# Side-chain substitutions in a nanobody designed against an antibiotic biosynthesis monooxygenase

Target, an antibiotic biosynthesis monooxygenase from Acetobacteraceae: MAGELTVIAELSIPPENREKFLEMCAYDSKHSNADEPDCHSFDVMTSNEDPNLIVLVEIYRDQAAFDVHLKTPHFQKFAEAVKTLGAKENNVRFFTRTAP

Starting nanobody (VHH), the binder: QVQLVESGGGLVQAGGSLRLSCAASGFTSRIKIMGWYRQAPGKEREFVAAILVISGGTYYADSVKGRFTISRDNAKNTVYLQMNSLKPEDTAVYYCAVSFDFFDLPNLDADYWGQGTQVTVSS

This is the structural model for those sequences.
């Protein structure tokens, strides 16, 4: 859809915490899809080149939908896990879909 | 290193308005979140408002939503807090804060803090 907001978060994780971190990513993805009507997708991806590089690709109806996501308890729990599991936030970037 | 300089605090009567400013200088290219916190005497510091540098998204504590507006001047690395319809319970020291990490937002953690500016709202 035109005007959709895409959020791409890239994180690096210590190898010893990778499995737990992926569980928390899946938790955030599951609740975002189930509990947020305006979260259109939330995909968790691992790099084929670096197993400790994790990318989240999230699509929301608009900025307001993303604001709702940031106020959810599942986002808060995930953000705490980023800190406690030692994940490094490499970047968080924002895009507007213009095609298809 | 980032230095934060707040201004605009003062004494105002209930119902009045104030505009706080915070200018960031130094190593500002890594700033991802700019925000305001406050601490009333005898209370813990609490979140007031934040703005994401990249997207411009704004976030407010429920107690100030609709009365306070955070904004940012990209060219000057300056964040503002417009405070309208002030109440005596808004009396506090207001702190500017910045974070280098997006995921600090829900934890209200910050990498650098200003020294604070006093806001006093008289009834």
């Amino acid at each position: 859809m035109a005007g959709e907001l895409t959020v791409i978060a890239e994180l690096s994780i210590p190898p010893e915490n990778r499995e737990k971190f992926l569980e928390m990513c899946a938790y955030d993805s599951k609740h975002s899809n189930a509990d947020e009507p305006d979260c259109h997708s939330f995909d968790v991806m691992t790099s084929n080149e670096d197993p400790n590089l994790i990318v989240l690709v999230e699509i929301y109806r608009d900025q307001a939908a993303f604001d709702v996501h940031l106020k959810t308890p599942h986002f808060q729990k995930f953000a705490e896990a980023v800190k406690t599991l030692g994940a490094k936030e490499n970047n968080v970037r924002f895009f507007t879909r213009t095609a298809p | 290193q980032v230095q934060l300089v707040e201004s605009g605090g003062g004494l105002v009567q209930a119902g009045g308005s104030l505009r706080l400013s915070c200018a960031a200088s130094g190593f500002t290219s890594r700033i991802k979140i700019m925000g305001w916190y406050r601490q009333a005497p005898g209370k813990e510091r609490e979140f007031v408002a934040a703005i994401l540098v990249i997207s411009g998204g704004t976030y407010y504590a429920d107690s100030v939503k609709g009365r306070f507006t955070i904004s940012r001047d990209n060219a000057k690395n300056t964040v503002y807090l417009q405070m309208n319809s002030l109440k005596p319970e808004d009396t506090a020291v207001y702190y500017c804060a910045v974070s280098f990490d997006f995921f600090d937002l829900p934890n209200l953690d910050a990498d650098y803090w200003g020294q604070g500016t006093q806001v006093t709202v008289s009834s």

The target site combined a helical surface, running from Gln63 to Lys83, with the strand residues Ala9, Leu11, Glu89, Val92 and Phe94. Initially, the binder's CDR3 placed Phe102, Phe103 and Pro106 against its largely hydrophobic portion, while CDR2 met target Asp67, Leu70 and Phe94. Binder Lys32 and Asp109 formed salt bridges with target Glu89 and Lys83, respectively.

All structures, and every gain, loss or tie described here, were computed rather than measured. Each trial was built on and compared with the template, the best design up to that point. Numbering is sequential along each chain and follows no antibody scheme.

## 1. P106Y

P106Y, in CDR3, gave a better predicted binder and became the template. Proline had rested against target Phe75, Gln76 and Ala79. Tyrosine gave up Ala79 but reached Leu70, packing against it and hydrogen bonding to its backbone. A long aromatic side chain with a polar tip appeared to suit this helical surface.

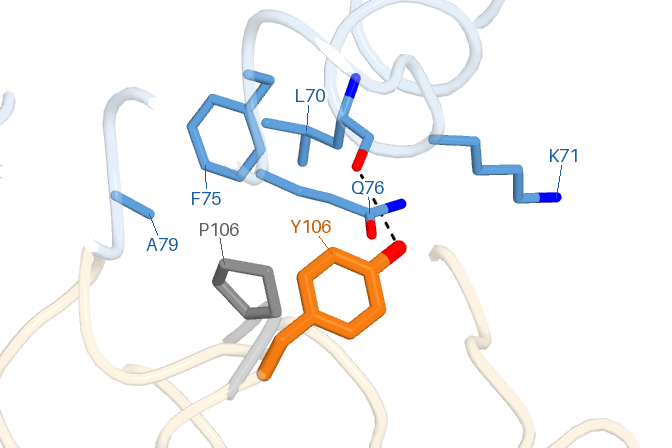
P106Y is shown with target Leu70, Phe75, Gln76 and Ala79, with the old side chain gray, the new one orange and target residues blue, as in all close-ups. Dashes in these pictures mark polar contacts in a single prediction; the text counts only contacts that most of the models share.

## 2. F102L

The CDR3 substitution F102L ranked better and was carried forward. Leucine kept the backbone hydrogen bond to target Glu89 and the packing on Val92, but lacked phenylalanine's contacts with Phe66, Leu70 and Phe75. Binder Lys32 also lost its salt bridge to Glu89. These losses did not explain the gain, although a smaller side chain may have fitted more comfortably.

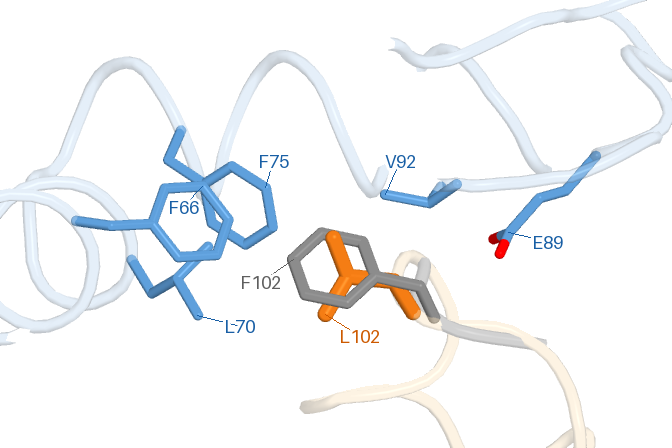
F102L is shown beside target Phe66, Leu70, Phe75, Glu89 and Val92.

## 3. L52I

With L52I in CDR2, the design ranked worse, and leucine was retained. Leu52 had only grazed target Phe66, Asp67 and Leu70, whereas isoleucine settled against Leu70. The firmer contact offered no explanation for the decline; branching closer to the backbone may have been awkward here.

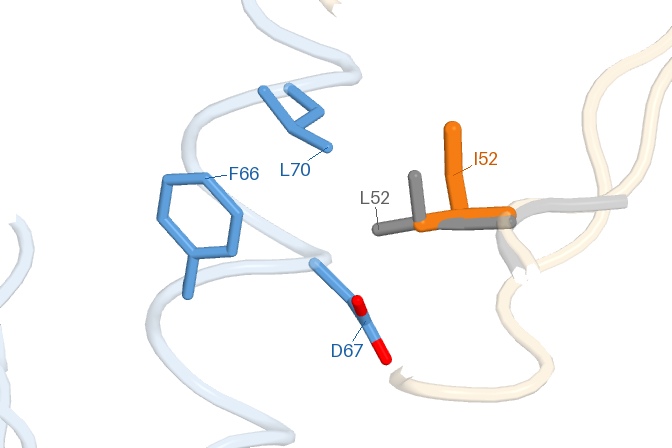
L52I is shown with target Phe66, Asp67 and Leu70.

## 4. L105V/D109N

L105V/D109N, both in CDR3, made a far poorer predicted binder and was dropped. The shorter Val105 contacted target Phe75 in place of Leu70. Neutral Asn109 lay against target Lys83, which aspartate had only brushed, and binder Asp104 lost its salt bridge to that lysine. Altered packing or lost charge pairing could have contributed, but the substitutions were not tested separately.

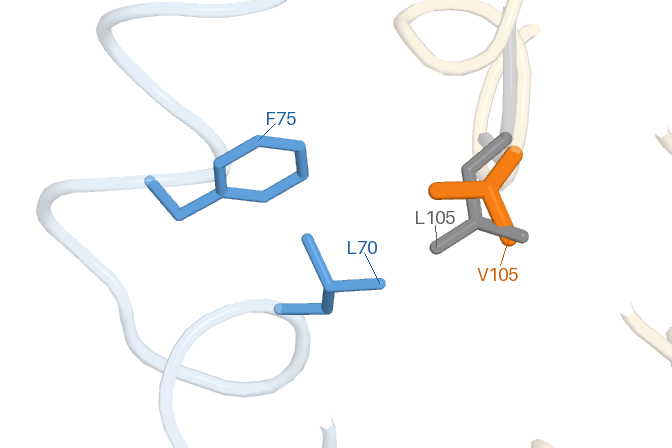
L105V is shown near target Leu70 and Phe75.

## 5. Y59H

Y59H, in CDR2, ranked worse and was not kept. Tyrosine had hydrogen bonded to target Asp67 while lying against Leu70 and Lys71. Histidine preserved the packing, and binder Leu52 gained contact with Leu70, but the hydrogen bond disappeared. The shorter ring probably could not reach the carboxylate.

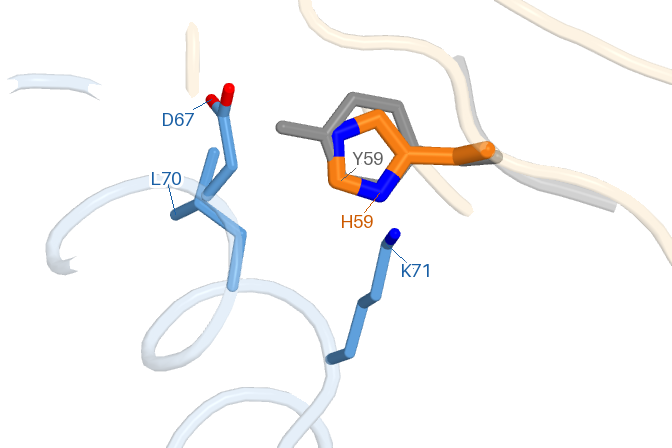
Y59H is shown alongside target Asp67, Leu70 and Lys71.

## 6. L102I/Y106S

The CDR3 pair L102I/Y106S ranked far worse, leaving the template unchanged. In the template, Leu102 had engaged target Glu89 and Val92, and Tyr106 had engaged Leu70, Phase-neighbouring Phe75 and Gln76. The variant could not be placed reliably on the target, so its contacts were unknown. Removing the aromatic ring was a plausible cause, though not separable from the change at 102.

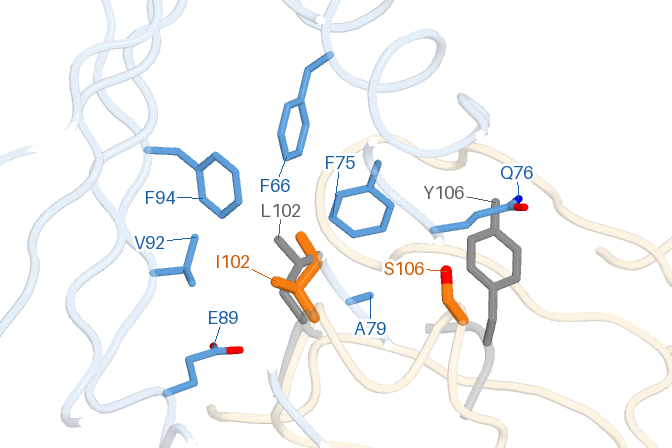
L102I/Y106S is shown with target Phe66, Phe75, Gln76, Ala79, Glu89, Val92 and Phe94.

## 7. Y59Q

A far poorer predicted binder resulted from Y59Q, and tyrosine stayed. Glutamine still packed against target Leu70 and Lys71, but bonded to the backbone of Asp67 instead of its side chain. Binder Ser55 switched its hydrogen bond from Asp67 to Gln63, and framework Lys65 came near the like-charged target Lys71. A flexible amide seemed an inadequate replacement for a rigid phenol.

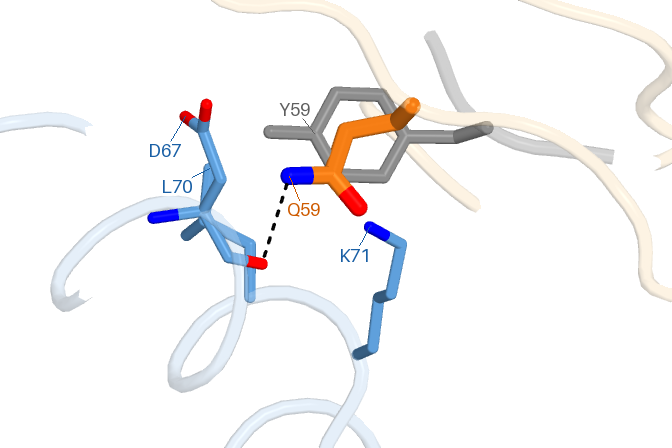
Y59Q is shown with target Asp67, Leu70 and Lys71.

## 8. I54R/N107S

I54R/N107S ranked better and became the template. In CDR2, Arg54 kept isoleucine's packing on target Phe94 and added a hydrogen bond to Gln63, consistent with its long aliphatic stem and polar head. In CDR3, Ser107 made only marginal contact with target Lys83, where asparagine had packed.

Elsewhere, binder Lys32 regained its salt bridge to Glu89, Leu105 met Phe75, and Ser55 lost its bond to Asp67. The gain could not be assigned to either substitution alone.

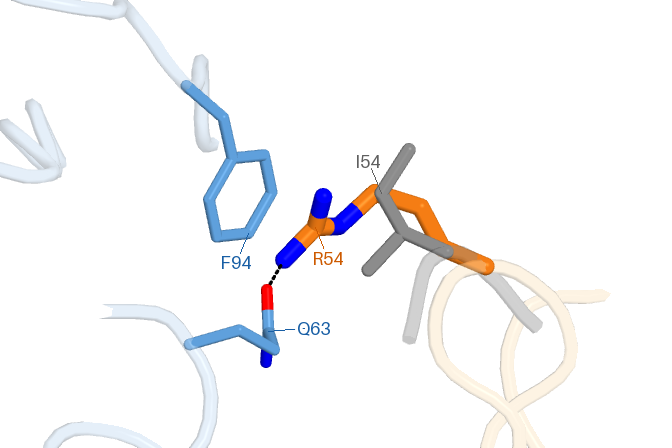
I54R is shown beside target Gln63 and Phe94.

## 9. D101S

D101S, in CDR3, was a poorer predicted binder and was set aside. Aspartate had lain against target Glu89 despite their shared negative charge, and serine replaced this apparent repulsion with a hydrogen bond. However, binder Phe103 lost its backbone bond to Glu89 and its contact with Ala9, while Ser107 gained packing on Lys83. Aspartate may have helped position the neighboring loop residues.

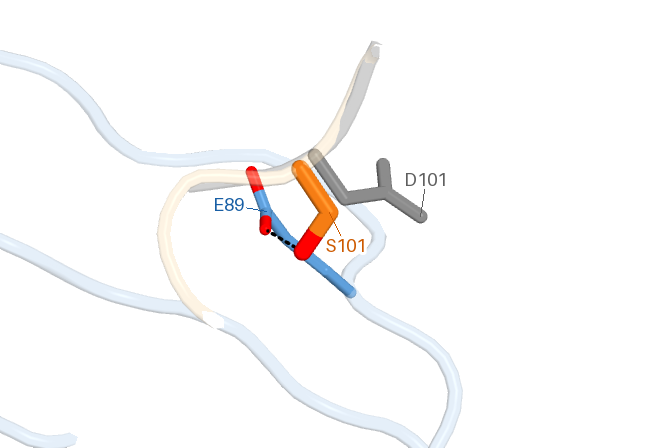
D101S is shown next to target Glu89.

## 10. R54M

The R54M variant ranked worse, so arginine remained. Methionine maintained packing on target Phe94 but could not supply the hydrogen bond to Gln63, and the salt bridge from binder Lys32 to Glu89 was also lost. This single substitution suggested that arginine's polar head contributed something beyond hydrophobic contact.

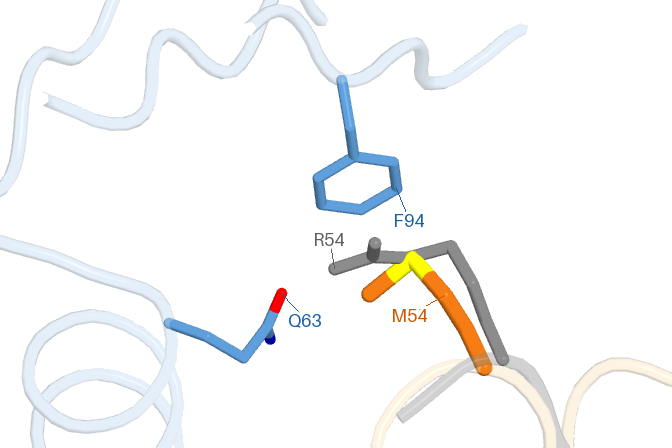
R54M is shown with target Gln63 and Phe94.

## 11. Y59L/F103M

Combining Y59L in CDR2 with F103M in CDR3 gave a far poorer predicted binder, which was discarded. Leu59 touched only target Lys71, losing Leu70 and the bond to Asp67. Met103 retained Phe75, Phe78, Val82 and Glu89, but lost phenylalanine's contacts with Ala9, Leu11 and Ala79. New contacts from binder Leu52 and Thr58 did not compensate. Loss of either ring, or both, may have been responsible.

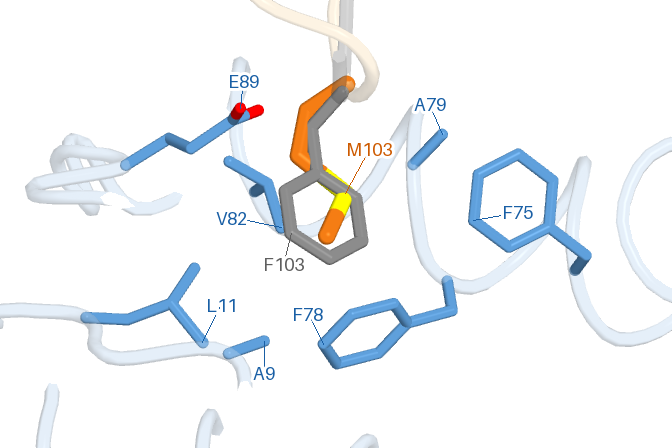
F103M is shown among target Ala9, Leu11, Phe75, Phe78, Ala79, Val82 and Glu89.

## 12. R54K/S55K

R54K/S55K, in CDR2, ranked worse and was not adopted. Lys54 made no persistent contact with the target, forfeiting arginine's interactions with Gln63 and Phe94. Lys55 lay against Gln63 as serine had. Positive charge alone thus seemed insufficient at 54, although the adjacent new lysine may also have interfered.

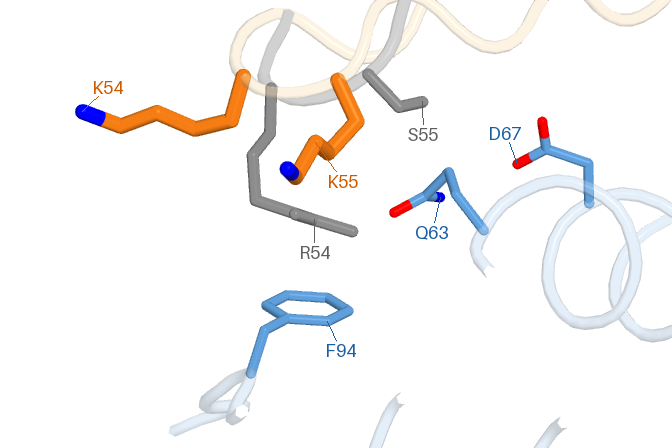
R54K/S55K is shown with target Gln63, Asp67 and Phe94.

## 13. Y59T

Y59T ranked far worse than the template, which kept its tyrosine. Threonine lost steady contact with target Asp67, Leu70 and Lys71. Binder Ser55 picked up a bond to Asp67, and Leu102 took over from Leu105 against Leu70. A hydroxyl on so short a side chain apparently could not stand in for one carried on a ring.

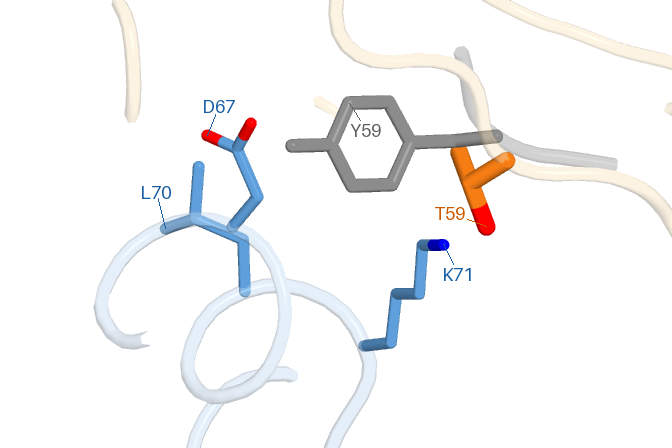
Y59T is shown near target Asp67, Leu70 and Lys71.

## 14. D101T

D101T produced a far poorer predicted binder, and aspartate was retained. Like serine, threonine hydrogen bonded to target Glu89, and its neighbors again lost contacts. Binder Leu102 lost both its backbone bond to Glu89 and its packing on Val92, while Phe103 withdrew from Ala9. Relieving the like-charge pairing seemed to cost more in loop placement than it returned.

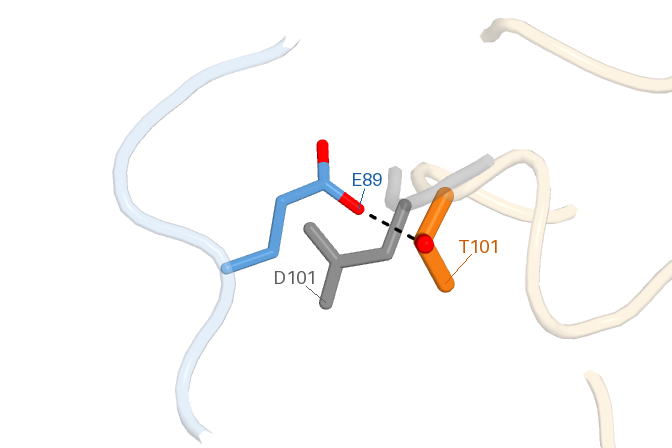
D101T is shown beside target Glu89.

## 15. D101Y/L102I

The CDR3 double substitution D101Y/L102I ranked worse and was not carried forward. Tyr101 lay against target Glu89 without the charge conflict. Ile102 kept the Glu89 backbone bond and the Val92 contact, but lacked the contact with Phe66 that leucine made in this template. Binder Lys32 lost its salt bridge, and Ser55 gained a bond to Asp67. The cost of each substitution remained unresolved.

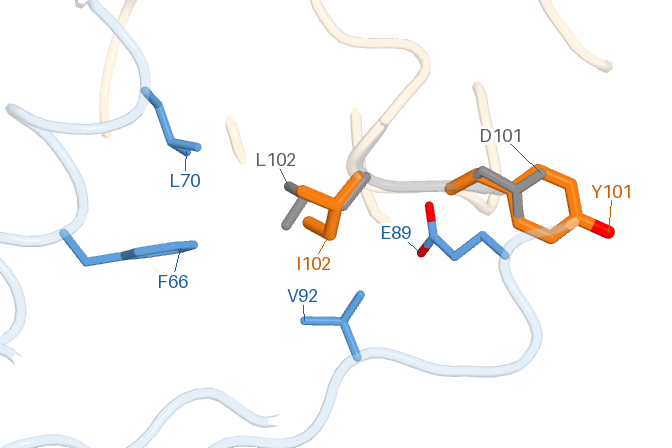
D101Y/L102I is shown with target Phe66, Leu70, Glu89 and Val92.

## 16. F103L

With F103L, the nanobody was a poorer predicted binder, so phenylalanine stayed. Leucine held the backbone bond to target Glu89 and packed against Phe78, Ala79 and Val82, but no longer against Ala9, Leu11, Phe75 or Glu89. Binder Leu102 also lost Phe66. This hydrophobic pocket between helix and strands probably needed a broad ring to fill it.

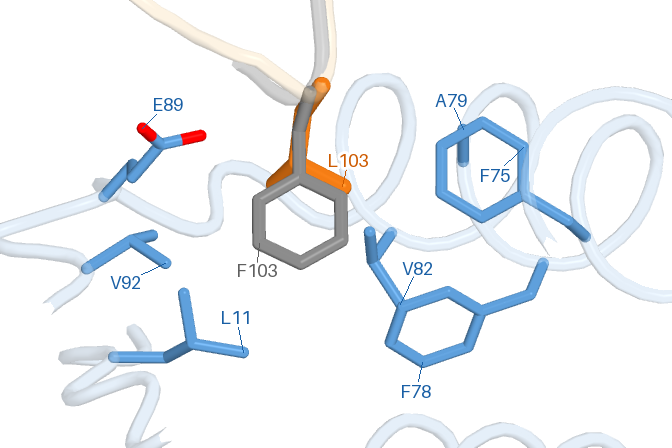
F103L is shown among target Leu11, Phe75, Phe78, Ala79, Val82, Glu89 and Val92.

## 17. S55I

S55I, in CDR2, ranked worse and left the template as it was. Serine had simply touched target Gln63; isoleucine added a backbone hydrogen bond to it and packed against Phe66 and Phe94. Meanwhile, binder Arg54 lost both Gln63 and Phe94, and Leu102 lost Phe66. The bulkier residue appeared to gain its contacts by displacing its neighbors.

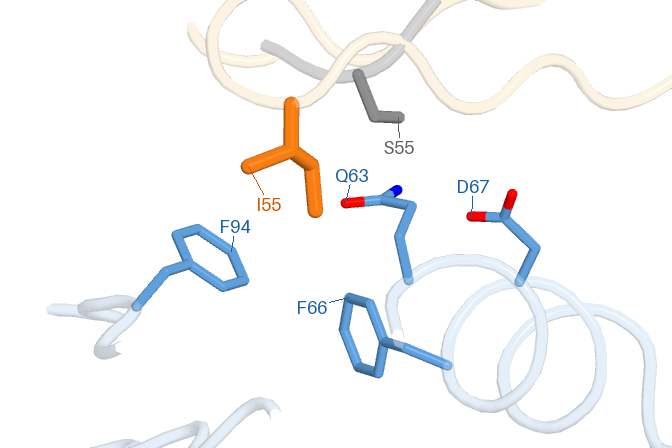
S55I is shown with target Gln63, Phe66, Asp67 and Phe94.

## 18. D104E

The CDR3 substitution D104E ranked about the same, and the template was kept. Aspartate had formed a salt bridge with target Lys83, whereas the longer glutamate found no stable partner. Binder Asp109 took over the salt bridge, which may explain why the loss carried no clear penalty.

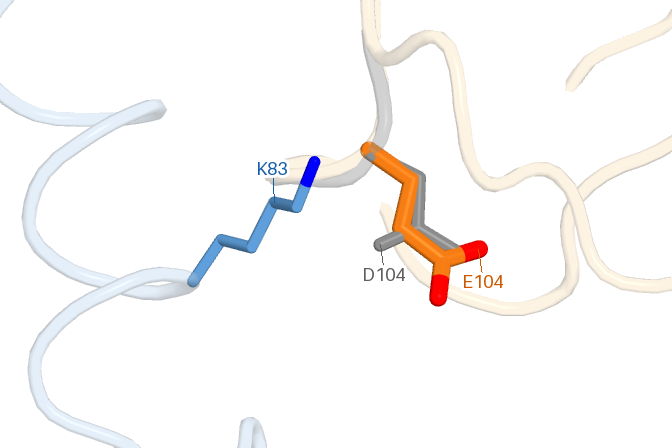
D104E is shown near target Lys83.

## 19. Y106A

Y106A was a far poorer predicted binder and was not retained. Alanine touched target Gln76 and Ala79, but lost tyrosine's packing on Phe75 and its bond to the Leu70 backbone. Binder Phe103 lost Ala9, Asp101 lost its packing on Glu89, and Tyr59 shifted its bond to the Asp67 backbone. New hydrogen bonds from binder Ser55 and Thr58 did not offset this, suggesting that Tyr106 helped seat the wider interface.

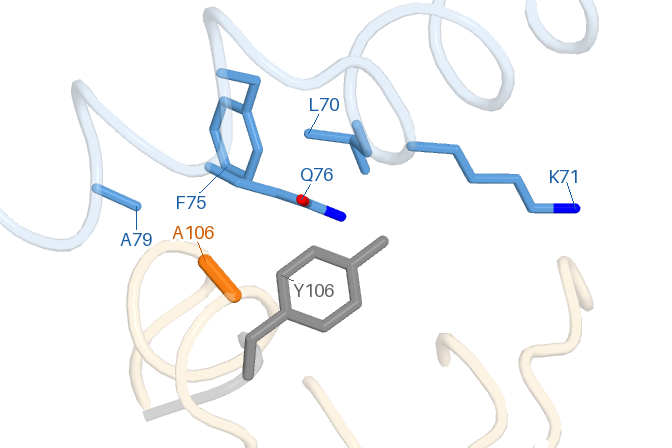
Y106A is shown with target Leu70, Lys71, Phe75, Gln76 and Ala79.

## Final design and preferences of the target

The best design, from trial 8, carried I54R/F102L/P106Y/N107S. It ranked far better than the starting nanobody, and its interface was predicted with confidence.

Final sequence: QVQLVESGGGLVQAGGSLRLSCAASGFTSRIKIMGWYRQAPGKEREFVAAILVRSGGTYYADSVKGRFTISRDNAKNTVYLQMNSLKPEDTAVYYCAVSFDLFDLYSLDADYWGQGTQVTVSS

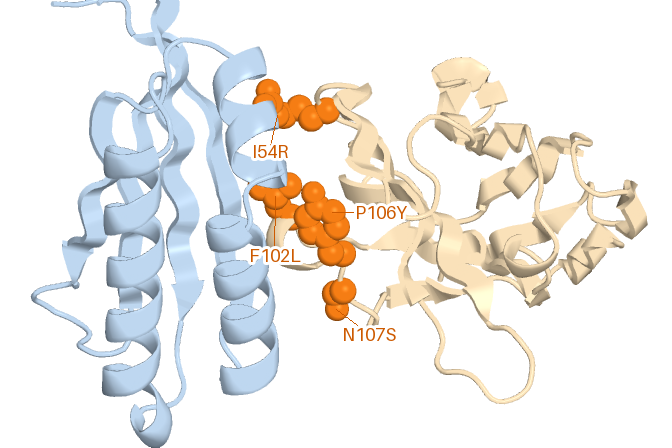
The whole final complex is shown with the target pale blue, the binder pale orange and side chains differing from the start as orange spheres.

The predictions favored aromatic side chains at three binder positions. Phe103 filled the pocket around target Leu11, Phe75, Phe78 and Val82. Tyr106 lay on Phe75 and Gln76 while bonding to the Leu70 backbone, and Tyr59 joined packing on Leu70 and Lys71 with a bond to Asp67. At binder position 102, leucine was preferred to phenylalanine, and the backbones of both 102 and 103 bonded to target Glu89.

Around this core, the predictions favored binder Arg54 spanning target Gln63 and Phe94, a small residue at 55, leucine at 52 and aspartate at 101. The best design also had Leu105 against target Leu70 and Phe75, Lys32 paired with Glu89, and an acidic partner for Lys83, which binder position 104 or 109 could apparently supply.

The changes to avoid, by these predictions, were shrinking the aromatic side chains at 59, 103 and 106, adding bulk at 55, and replacing Asp101 merely to remove its apparent repulsion with target Glu89.